Side-chain replacements in a nanobody modeled against a PqqD family protein

A helical phenylalanine stood out at the site studied on the target, a PqqD family protein from Pseudorhodoplanes sp., offering an aromatic surface amid charged side chains. Mutants of a nanobody (VHH) directed at this site were each made from, and compared with, the best design up to that point, termed the reference. All structures and changes in binding were computed, and none was checked by experiment.

Target sequence: MSVTAVGTTGVGVTVDSVLVRDMTVAAAPIDSGVAVLDLRAGNYVALNAVAGEIWFMLSEPRRVNEIFDILAADYGVGRATLLRDVLPFLQTLVDKRLVRPLDRSEIR

Starting nanobody: DVQLQASGGGSVQAGGSLRLSCVASQNNVSLNNAGWYRQVPGSQRERVALIDEDIILYAGSVEGRFTISRDNAKNSIYLQMNNLKPEDSAVYYCRALLRRSYWGQGTQVTVSS

This is the structural model for those sequences.
Amino acid sequence: MSVTAVGTTGVGVTVDSVLVRDMTVAAAPIDSGVAVLDLRAGNYVALNAVAGEIWFMLSEPRRVNEIFDILAADYGVGRATLLRDVLPFLQTLVDKRLVRPLDRSEIR
Amino acid sequence: DVQLQASGGGSVQAGGSLRLSCVASQNNVSLNNAGWYRQVPGSQRERVALIDEDIILYAGSVEGRFTISRDNAKNSIYLQMNNLKPEDSAVYYCRALLRRSYWGQGTQVTVSS
Repeated sequence: MSVTAVGTTGVGVTVDSVLVRDMTVAAAPIDSGVAVLDLRAGNYVALNAVAGEIWFMLSEPRRVNEIFDILAADYGVGRATLLRDVLPFLQTLVDKRLVRPLDRSEIR
Repeated sequence: DVQLQASGGGSVQAGGSLRLSCVASQNNVSLNNAGWYRQVPGSQRERVALIDEDIILYAGSVEGRFTISRDNAKNSIYLQMNNLKPEDSAVYYCRALLRRSYWGQGTQVTVSS
């Protein structure tokens, strides 16, 4: 009986989703990662080195599978780990509105 | 296919300067997401300087001393490294991010005290 995802407005991130970072979010370097200012909450969100790399990949629209391919090539991360760790992380970024999915009208 | 050629490394005393160059030699590479990384043996590669579209980001350890620049007409990025310190010693790699990462072969920077 628990909370149920709402139809099209609650569609989760999949490997075929095309994502792009929200243009109203600011970023600054910290140590080996990046701090992202969440304007809606007024706090910084710290991303570690790998999370920061994903953030920079999203300067332009990218399919989640492309993000996976880059991470696998650069860091040797297997697909099981990508699905377990990175996909939920991408969902979190979308839920916090730091990243937005493009709908069909925005994708060729 | 994209090839990146990094050059400009060498040995220098602390306080000195070096300028690294990285040239993309094929297919008019977009340098909208490109940068410099460095690695010492036994450690992970770390981001030193990045061009993110028109925004430039530096690692805190090099901010104020290093300057990244881009020359799209020459398909090149550069890293001017001033006031070098022994802890800056590493192999420096350039990277261009397109559909995948393209990495240069690395150029050694050695800073003696």

Residues were numbered sequentially along each chain, without an antibody scheme. In the starting model, target Phe56 was surrounded by the nanobody's framework Arg47 and CDR2 residues Leu50, Asp52 and Leu57, while Asn33 of CDR1 hydrogen-bonded to its backbone. Two target acids formed a polar patch: Glu53 engaged binder Tyr37, Arg47 and Arg95, and Asp74 engaged binder Arg95, Ser101 and Trp103. All replacements were in the nanobody.

The mutant p.Arg95Tyr + p.Arg99Glu was predicted to bind far worse than the starting design and could not be placed reliably on the target. In CDR3, Arg95 had formed salt bridges with target Glu53 and Asp74, whereas Arg99 had only grazed the surface. Removing two positive charges and adding an acid probably suited this acidic region poorly.

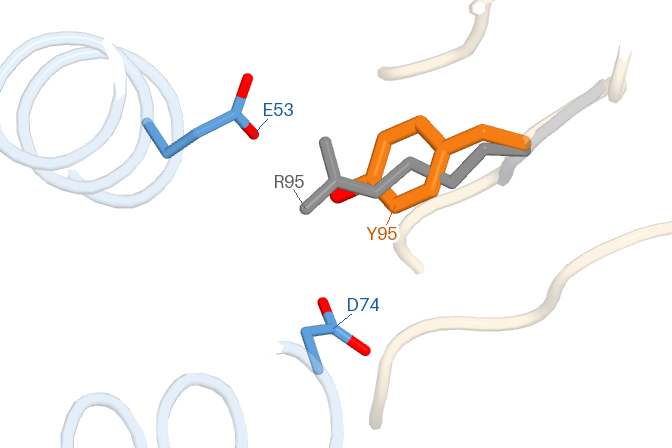
Replacement p.Arg95Tyr laid onto the reference pose, with the old side chain gray, the new one orange, and target Glu53 and Asp74 blue. Each close-up shows one of several predicted models, with close polar atoms joined by dashes; the text follows the consensus of the predictions, so the two can differ.

A large predicted loss followed p.Tyr58Glu + p.Ser101Arg, whose binding geometry was uncertain. Binder Ser101 had hydrogen-bonded to target Asp74, and binder Tyr58 had lightly touched target Pro29. Although arginine can pair with aspartate, it may have been too long for a place occupied by serine.

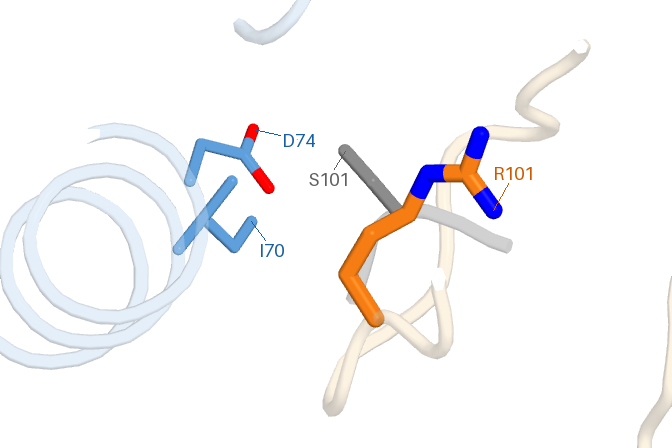
Replacement p.Ser101Arg with target Ile70 and Asp74.

With p.Leu97Ile + p.Arg99Val in CDR3, predicted affinity was lower. Leu97 had rested against target Met57, but isoleucine only skimmed that residue and its neighbors, and Val99 remained marginal. Binder Arg47 and Leu57 also lost their packing against target Phe56, although binder Asn33 and Asp52 gained contacts. Branching closer to the backbone may have spoiled the fit of the loop.

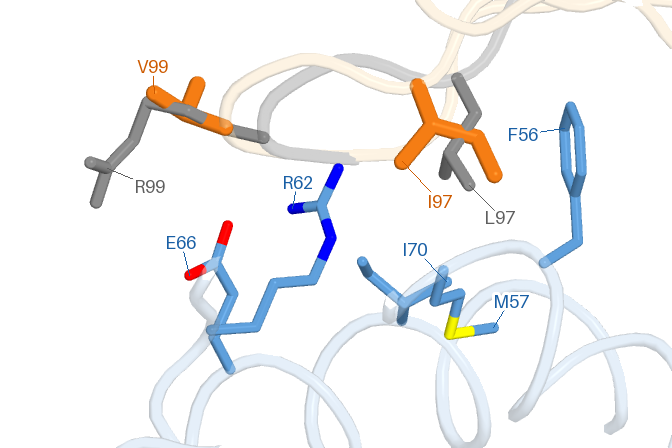
Replacements p.Leu97Ile + p.Arg99Val with target Phe56, Met57, Arg62, Glu66 and Ile70.

The CDR2 pair p.Asp52Tyr + p.Glu53Asp was predicted to be tolerated, with affinity about unchanged, and was not adopted. Binder Asp52 had formed a salt bridge with target Arg21. In a shifted pose, the new Asp53 took over that bridge, while Tyr52 lay against target Glu53 and Phe56. The relocated acid plausibly helped offset losses elsewhere, including the hydrogen bond from binder Asn33.

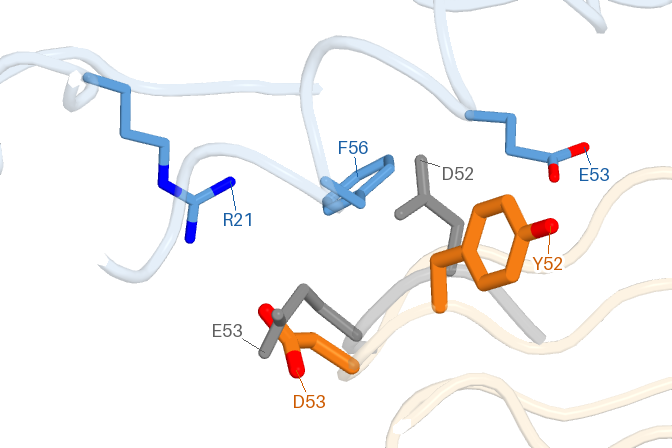
Replacements p.Asp52Tyr + p.Glu53Asp with target Arg21, Glu53 and Phe56, the old binder laid onto the new pose.

Predicted affinity fell sharply for p.Leu50Tyr + p.Tyr58Phe, and no dependable complex emerged. Binder Leu50 had been among the side chains enclosing target Phe56, where a tyrosine ring may have caused crowding. Removing the hydroxyl at the peripheral position 58 could also have contributed.

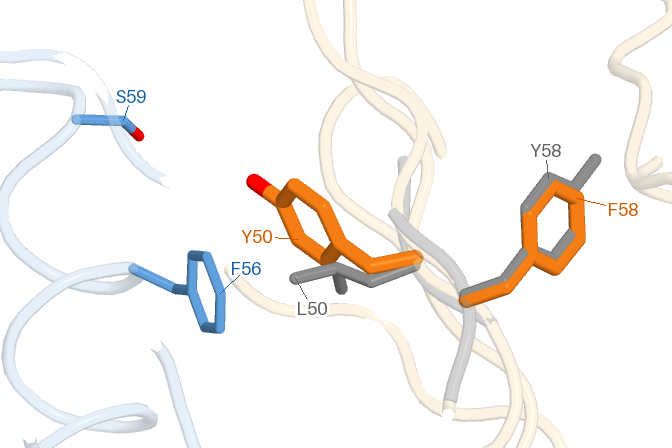
Replacements p.Leu50Tyr + p.Tyr58Phe laid onto the reference pose, with target Phe56 and Ser59.

The combination p.Leu97Ile + p.Leu98Glu was predicted to bind worse. Binder position 98 kept its hydrogen bond to target Arg62, a backbone contact that needs no particular side chain. Ile97 added a similar bond but lacked leucine's packing against target Met57. That packing had now weakened in both isoleucine mutants, suggesting that leucine's shape mattered.

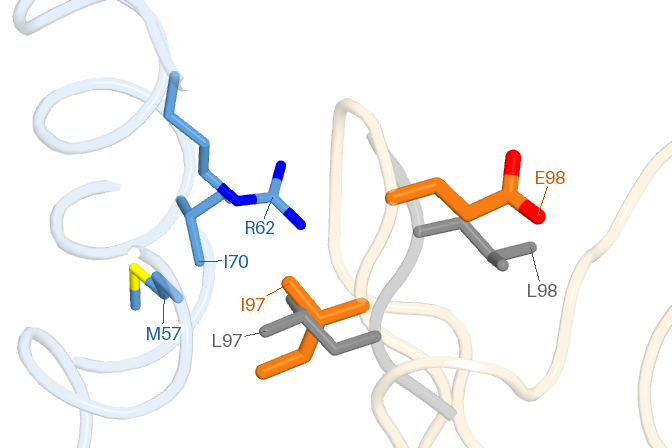
Replacements p.Leu97Ile + p.Leu98Glu with target Met57, Arg62 and Ile70.

Introducing p.Asn33Pro + p.Tyr58Arg was predicted to be severely damaging and left the pose unresolved. Binder Asn33 had hydrogen-bonded to the backbone of target Phe56. Proline cannot donate such a bond and may also have distorted CDR1, though its effect was not separable from that of the new charge near target Pro29.

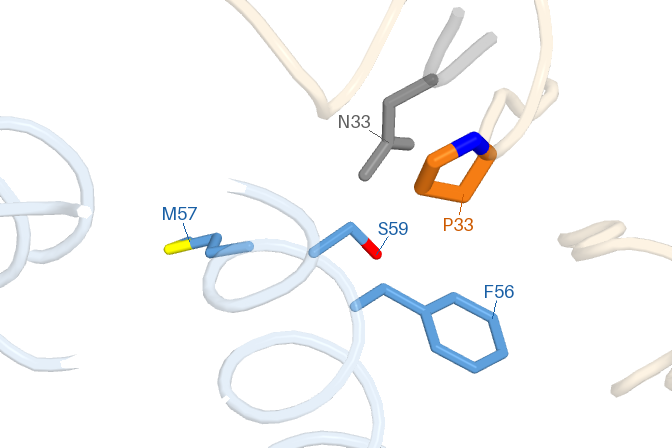
Replacement p.Asn33Pro with target Phe56, Met57 and Ser59.

For p.Asn33Asp + p.Ser101Thr, predicted affinity was much lower, with no trustworthy placement. Both replacements altered hydrogen-bonding residues. Aspartate lacks the amide donor with which asparagine could reach the backbone of target Phe56, and threonine adds a methyl beside the hydroxyl that had met target Asp74. Either might have disturbed a precise polar fit.

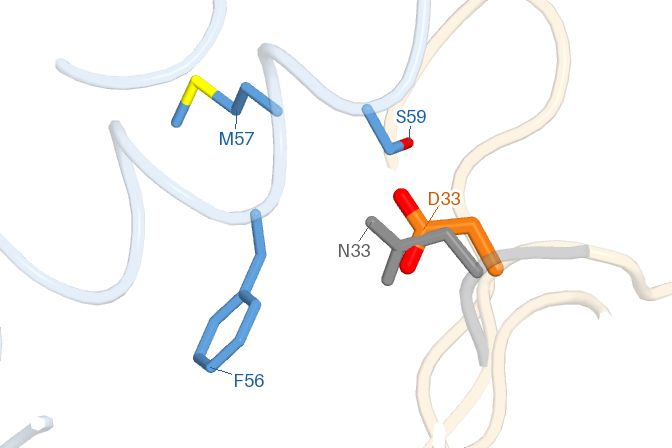
Replacement p.Asn33Asp laid onto the reference pose, with target Phe56, Met57 and Ser59.

The mutant p.Leu98Phe + p.Ser101Arg incurred a large predicted loss and had no well-defined pose. The original residues had hydrogen-bonded to target Arg62, through backbone, and to target Asp74, respectively. Arg101 had now fared badly with different partners, which pointed to it as a liability without isolating it.

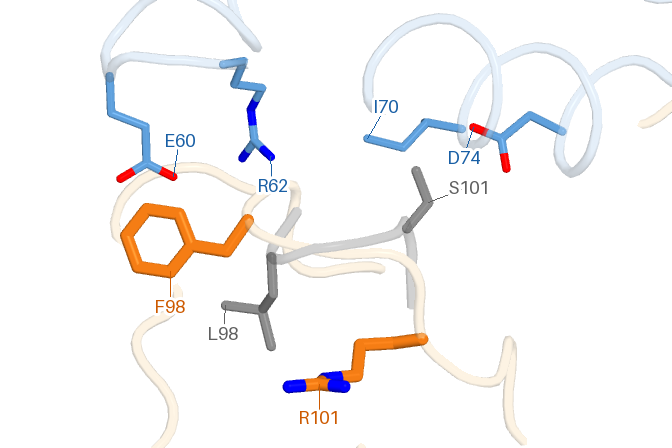
Replacements p.Leu98Phe + p.Ser101Arg with target Glu60, Arg62, Ile70 and Asp74.

Predicted affinity fell with p.Asp52Asn + p.Leu98Phe. Binder Phe98 preserved the backbone bond to target Arg62, and Asn52 still leaned on target Phe56, but the neutral amide could not maintain the salt bridge to target Arg21. That loss was a likely cause, and new hydrogen bonds to target Ser32 and Ser59 apparently did not compensate.

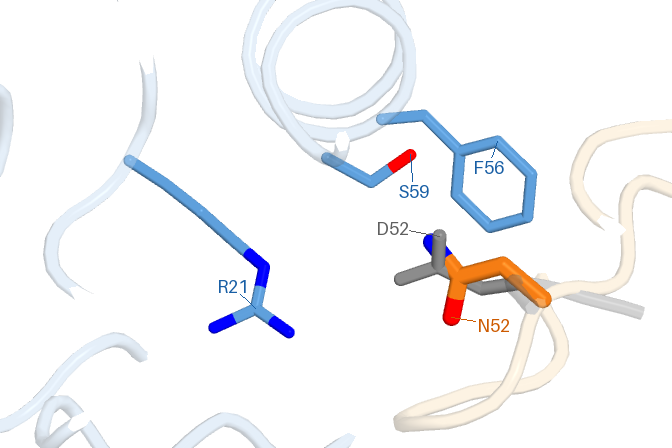
Replacement p.Asp52Asn with target Arg21, Phe56 and Ser59.

The pair p.Leu57Ile + p.Leu97Ser was predicted to bind far worse, and its orientation was uncertain. Binder Leu57 had covered target Pro29 and Phe56, and binder Leu97 had covered target Met57. Reshaping one leucine while making the other small and polar probably weakened both hydrophobic contacts.

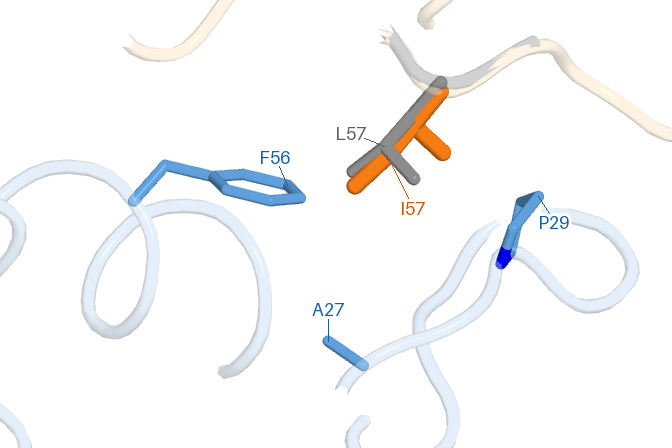
Replacement p.Leu57Ile laid onto the reference pose, with target Ala27, Pro29 and Phe56.

With p.Ser30Asn + p.Glu53Gly, predicted affinity rose, and this mutant succeeded the starting design as the reference. Binder Glu53 had sat near the like-charged target Glu60, whereas glycine made no stable contact. Position 30 had no consistent partner before or after, and binder Asn33 gained a hydrogen bond to target Ser59. Relief of repulsion was a reasonable explanation, although neither replacement was tested alone.

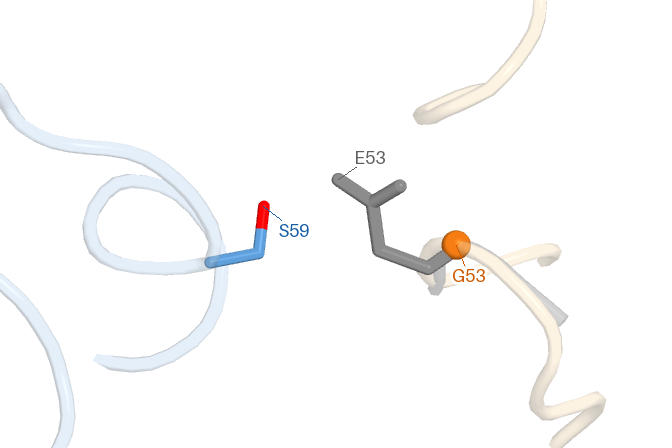
Replacement p.Glu53Gly with target Ser59.

Adding p.Asp54Asn + p.Leu57Phe gave a predicted gain, and both replacements were carried forward. Binder Phe57 kept leucine's contacts with target Pro29 and Phe56 and extended onto Ala27 and Ala28 of the target strand, whose small nonpolar residues probably suited a broad ring. Binder Arg47 acquired a hydrogen bond to the backbone of target Ser32. Position 54 made no lasting contact in either form, though its lost charge may have helped.

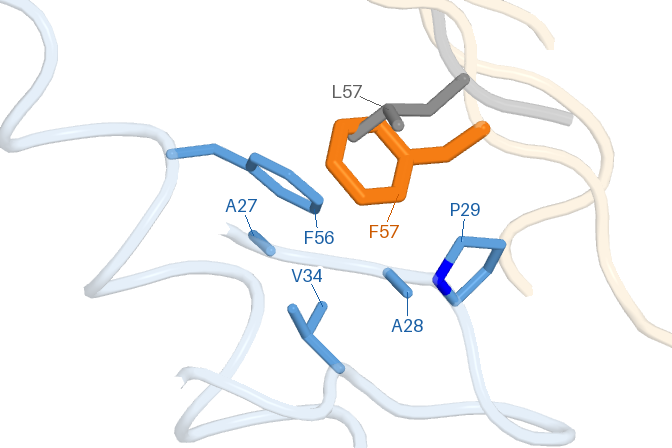
Replacement p.Leu57Phe with target Ala27, Ala28, Pro29, Val34 and Phe56.

Against this reference, p.Phe57His + p.Leu97His had far lower predicted affinity and yielded no reliable pose. The original side chains had covered nonpolar target surface, from Ala27 to Pro29 and at Phe56 and Met57. Histidine is aromatic but polar, and burying it there would probably have been costly.

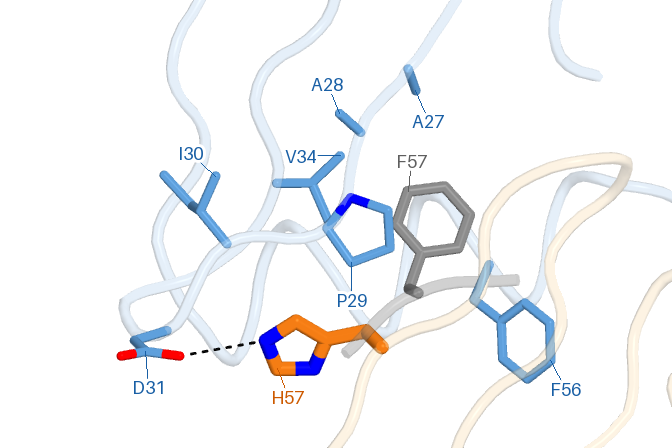
Replacement p.Phe57His with target Ala27 to Asp31, Val34 and Phe56.

The mutant p.Phe57Leu + p.Arg99Val showed a predicted loss. Leucine retained target Pro29 and Phe56 but no longer reached Ala27 and Ala28. Binder Arg99, marginal at the start, formed a salt bridge with target Glu66 in this reference, whereas valine merely brushed target Arg62 and Ile70. Both losses may have counted.

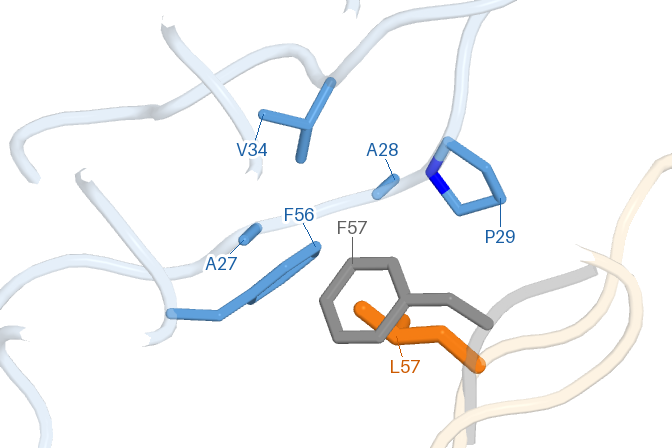
Replacement p.Phe57Leu with target Ala27, Ala28, Pro29, Val34 and Phe56.

The combination p.Ile55Asn + p.Arg100Ile was predicted to be advantageous and became the reference. Binder position 55 went from no stable contact to a glancing one with target Met23, and position 100 only grazed target Ile70 in either form. Binder Arg47 moved its hydrogen bond from the backbone of target Ser32 to that of Ala49. These small differences did not explain the gain.

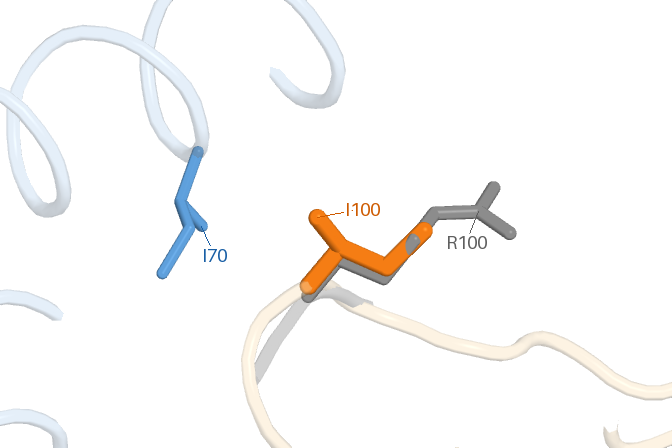
Replacement p.Arg100Ile with target Ile70.

Predicted affinity fell steeply with p.Asn54Asp + p.Phe57Tyr. In the reference, binder Phe57 lay against target Ala27, Ala28, Pro29, Val34 and Phe56, of which tyrosine kept only Pro29. Binder Arg47 also lost its bond to target Ala49. The added hydroxyl probably fitted poorly in this nonpolar niche, although the restored acid at position 54, still without a steady partner, may have contributed.

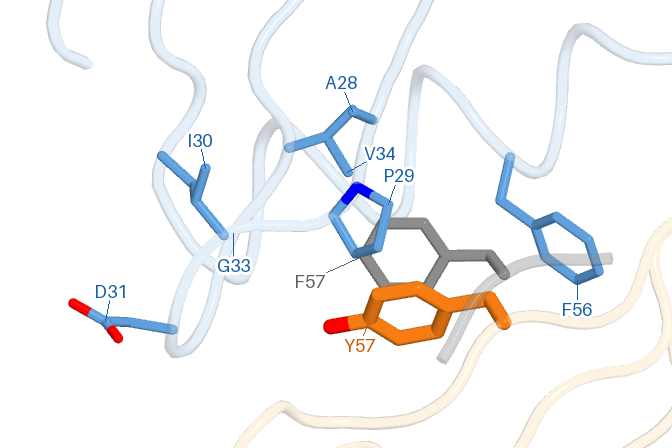
Replacement p.Phe57Tyr with target Ala28 to Asp31, Gly33, Val34 and Phe56.

The pair p.Leu50Phe + p.Ser101Tyr was predicted to be strongly damaging. Binder Phe50 still met target Phe56, but Tyr101 exchanged serine's hydrogen bond to target Asp74 for packing against target Ile70, and binder Arg47 switched back from target Ala49 to Ser32. Extra bulk seemed a poor substitute for the polar bond, though the ring at position 50 could have shared responsibility.

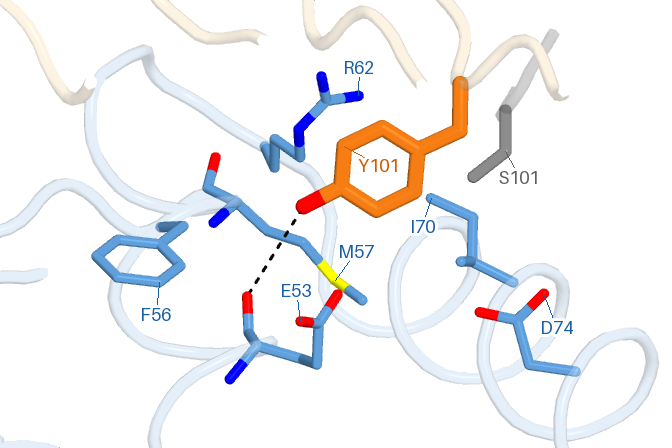
Replacement p.Ser101Tyr with target Glu53, Phe56, Met57, Arg62, Ile70 and Asp74.

The best design overall carried p.Ser30Asn + p.Glu53Gly + p.Asp54Asn + p.Ile55Asn + p.Leu57Phe + p.Arg100Ile. Its predicted affinity was far higher than that of the starting nanobody, and its interface was modeled with confidence. In this model, binder Asn30 hydrogen-bonded to target Glu60, binder Asn33 to target Ser59, and framework Arg45 to the backbone of target Asp74.

Final nanobody: DVQLQASGGGSVQAGGSLRLSCVASQNNVNLNNAGWYRQVPGSQRERVALIDGNNIFYAGSVEGRFTISRDNAKNSIYLQMNNLKPEDSAVYYCRALLRISYWGQGTQVTVSS

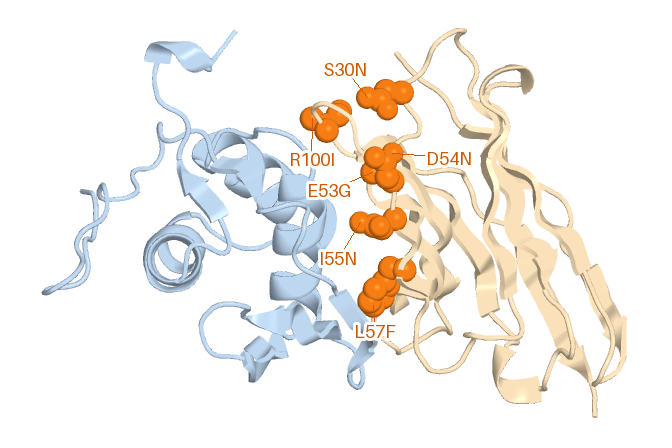
The whole final complex, with the target pale blue, the binder pale orange, and side chains that differ from the start as orange spheres.

Taken together, the predictions favored a binder that enclosed target Phe56 and covered the nonpolar surface around it, with leucine at binder position 50, phenylalanine at 57 against the target strand, and leucine at 97 against target Met57 and Ile70. Around this core they favored complementary charges: binder Arg47 and Arg95 for the acidic patch of target Glu53 and Asp74, binder Arg99 for target Glu66, and a CDR2 acid within reach of target Arg21. Small hydrogen-bond donors, Asn33 and Ser101, completed the binder's interface along with the framework residues Tyr37 and Trp103, which, like Arg47, were never varied.

The predictions disfavored mutants with polar rings at binder position 57, aromatic residues at 50, isoleucine or polar residues at 97, proline or aspartate at 33, or larger side chains at 101. They also favored keeping binder acids away from target Glu60. Because every mutant carried two replacements, these preferences for individual positions remained inferences.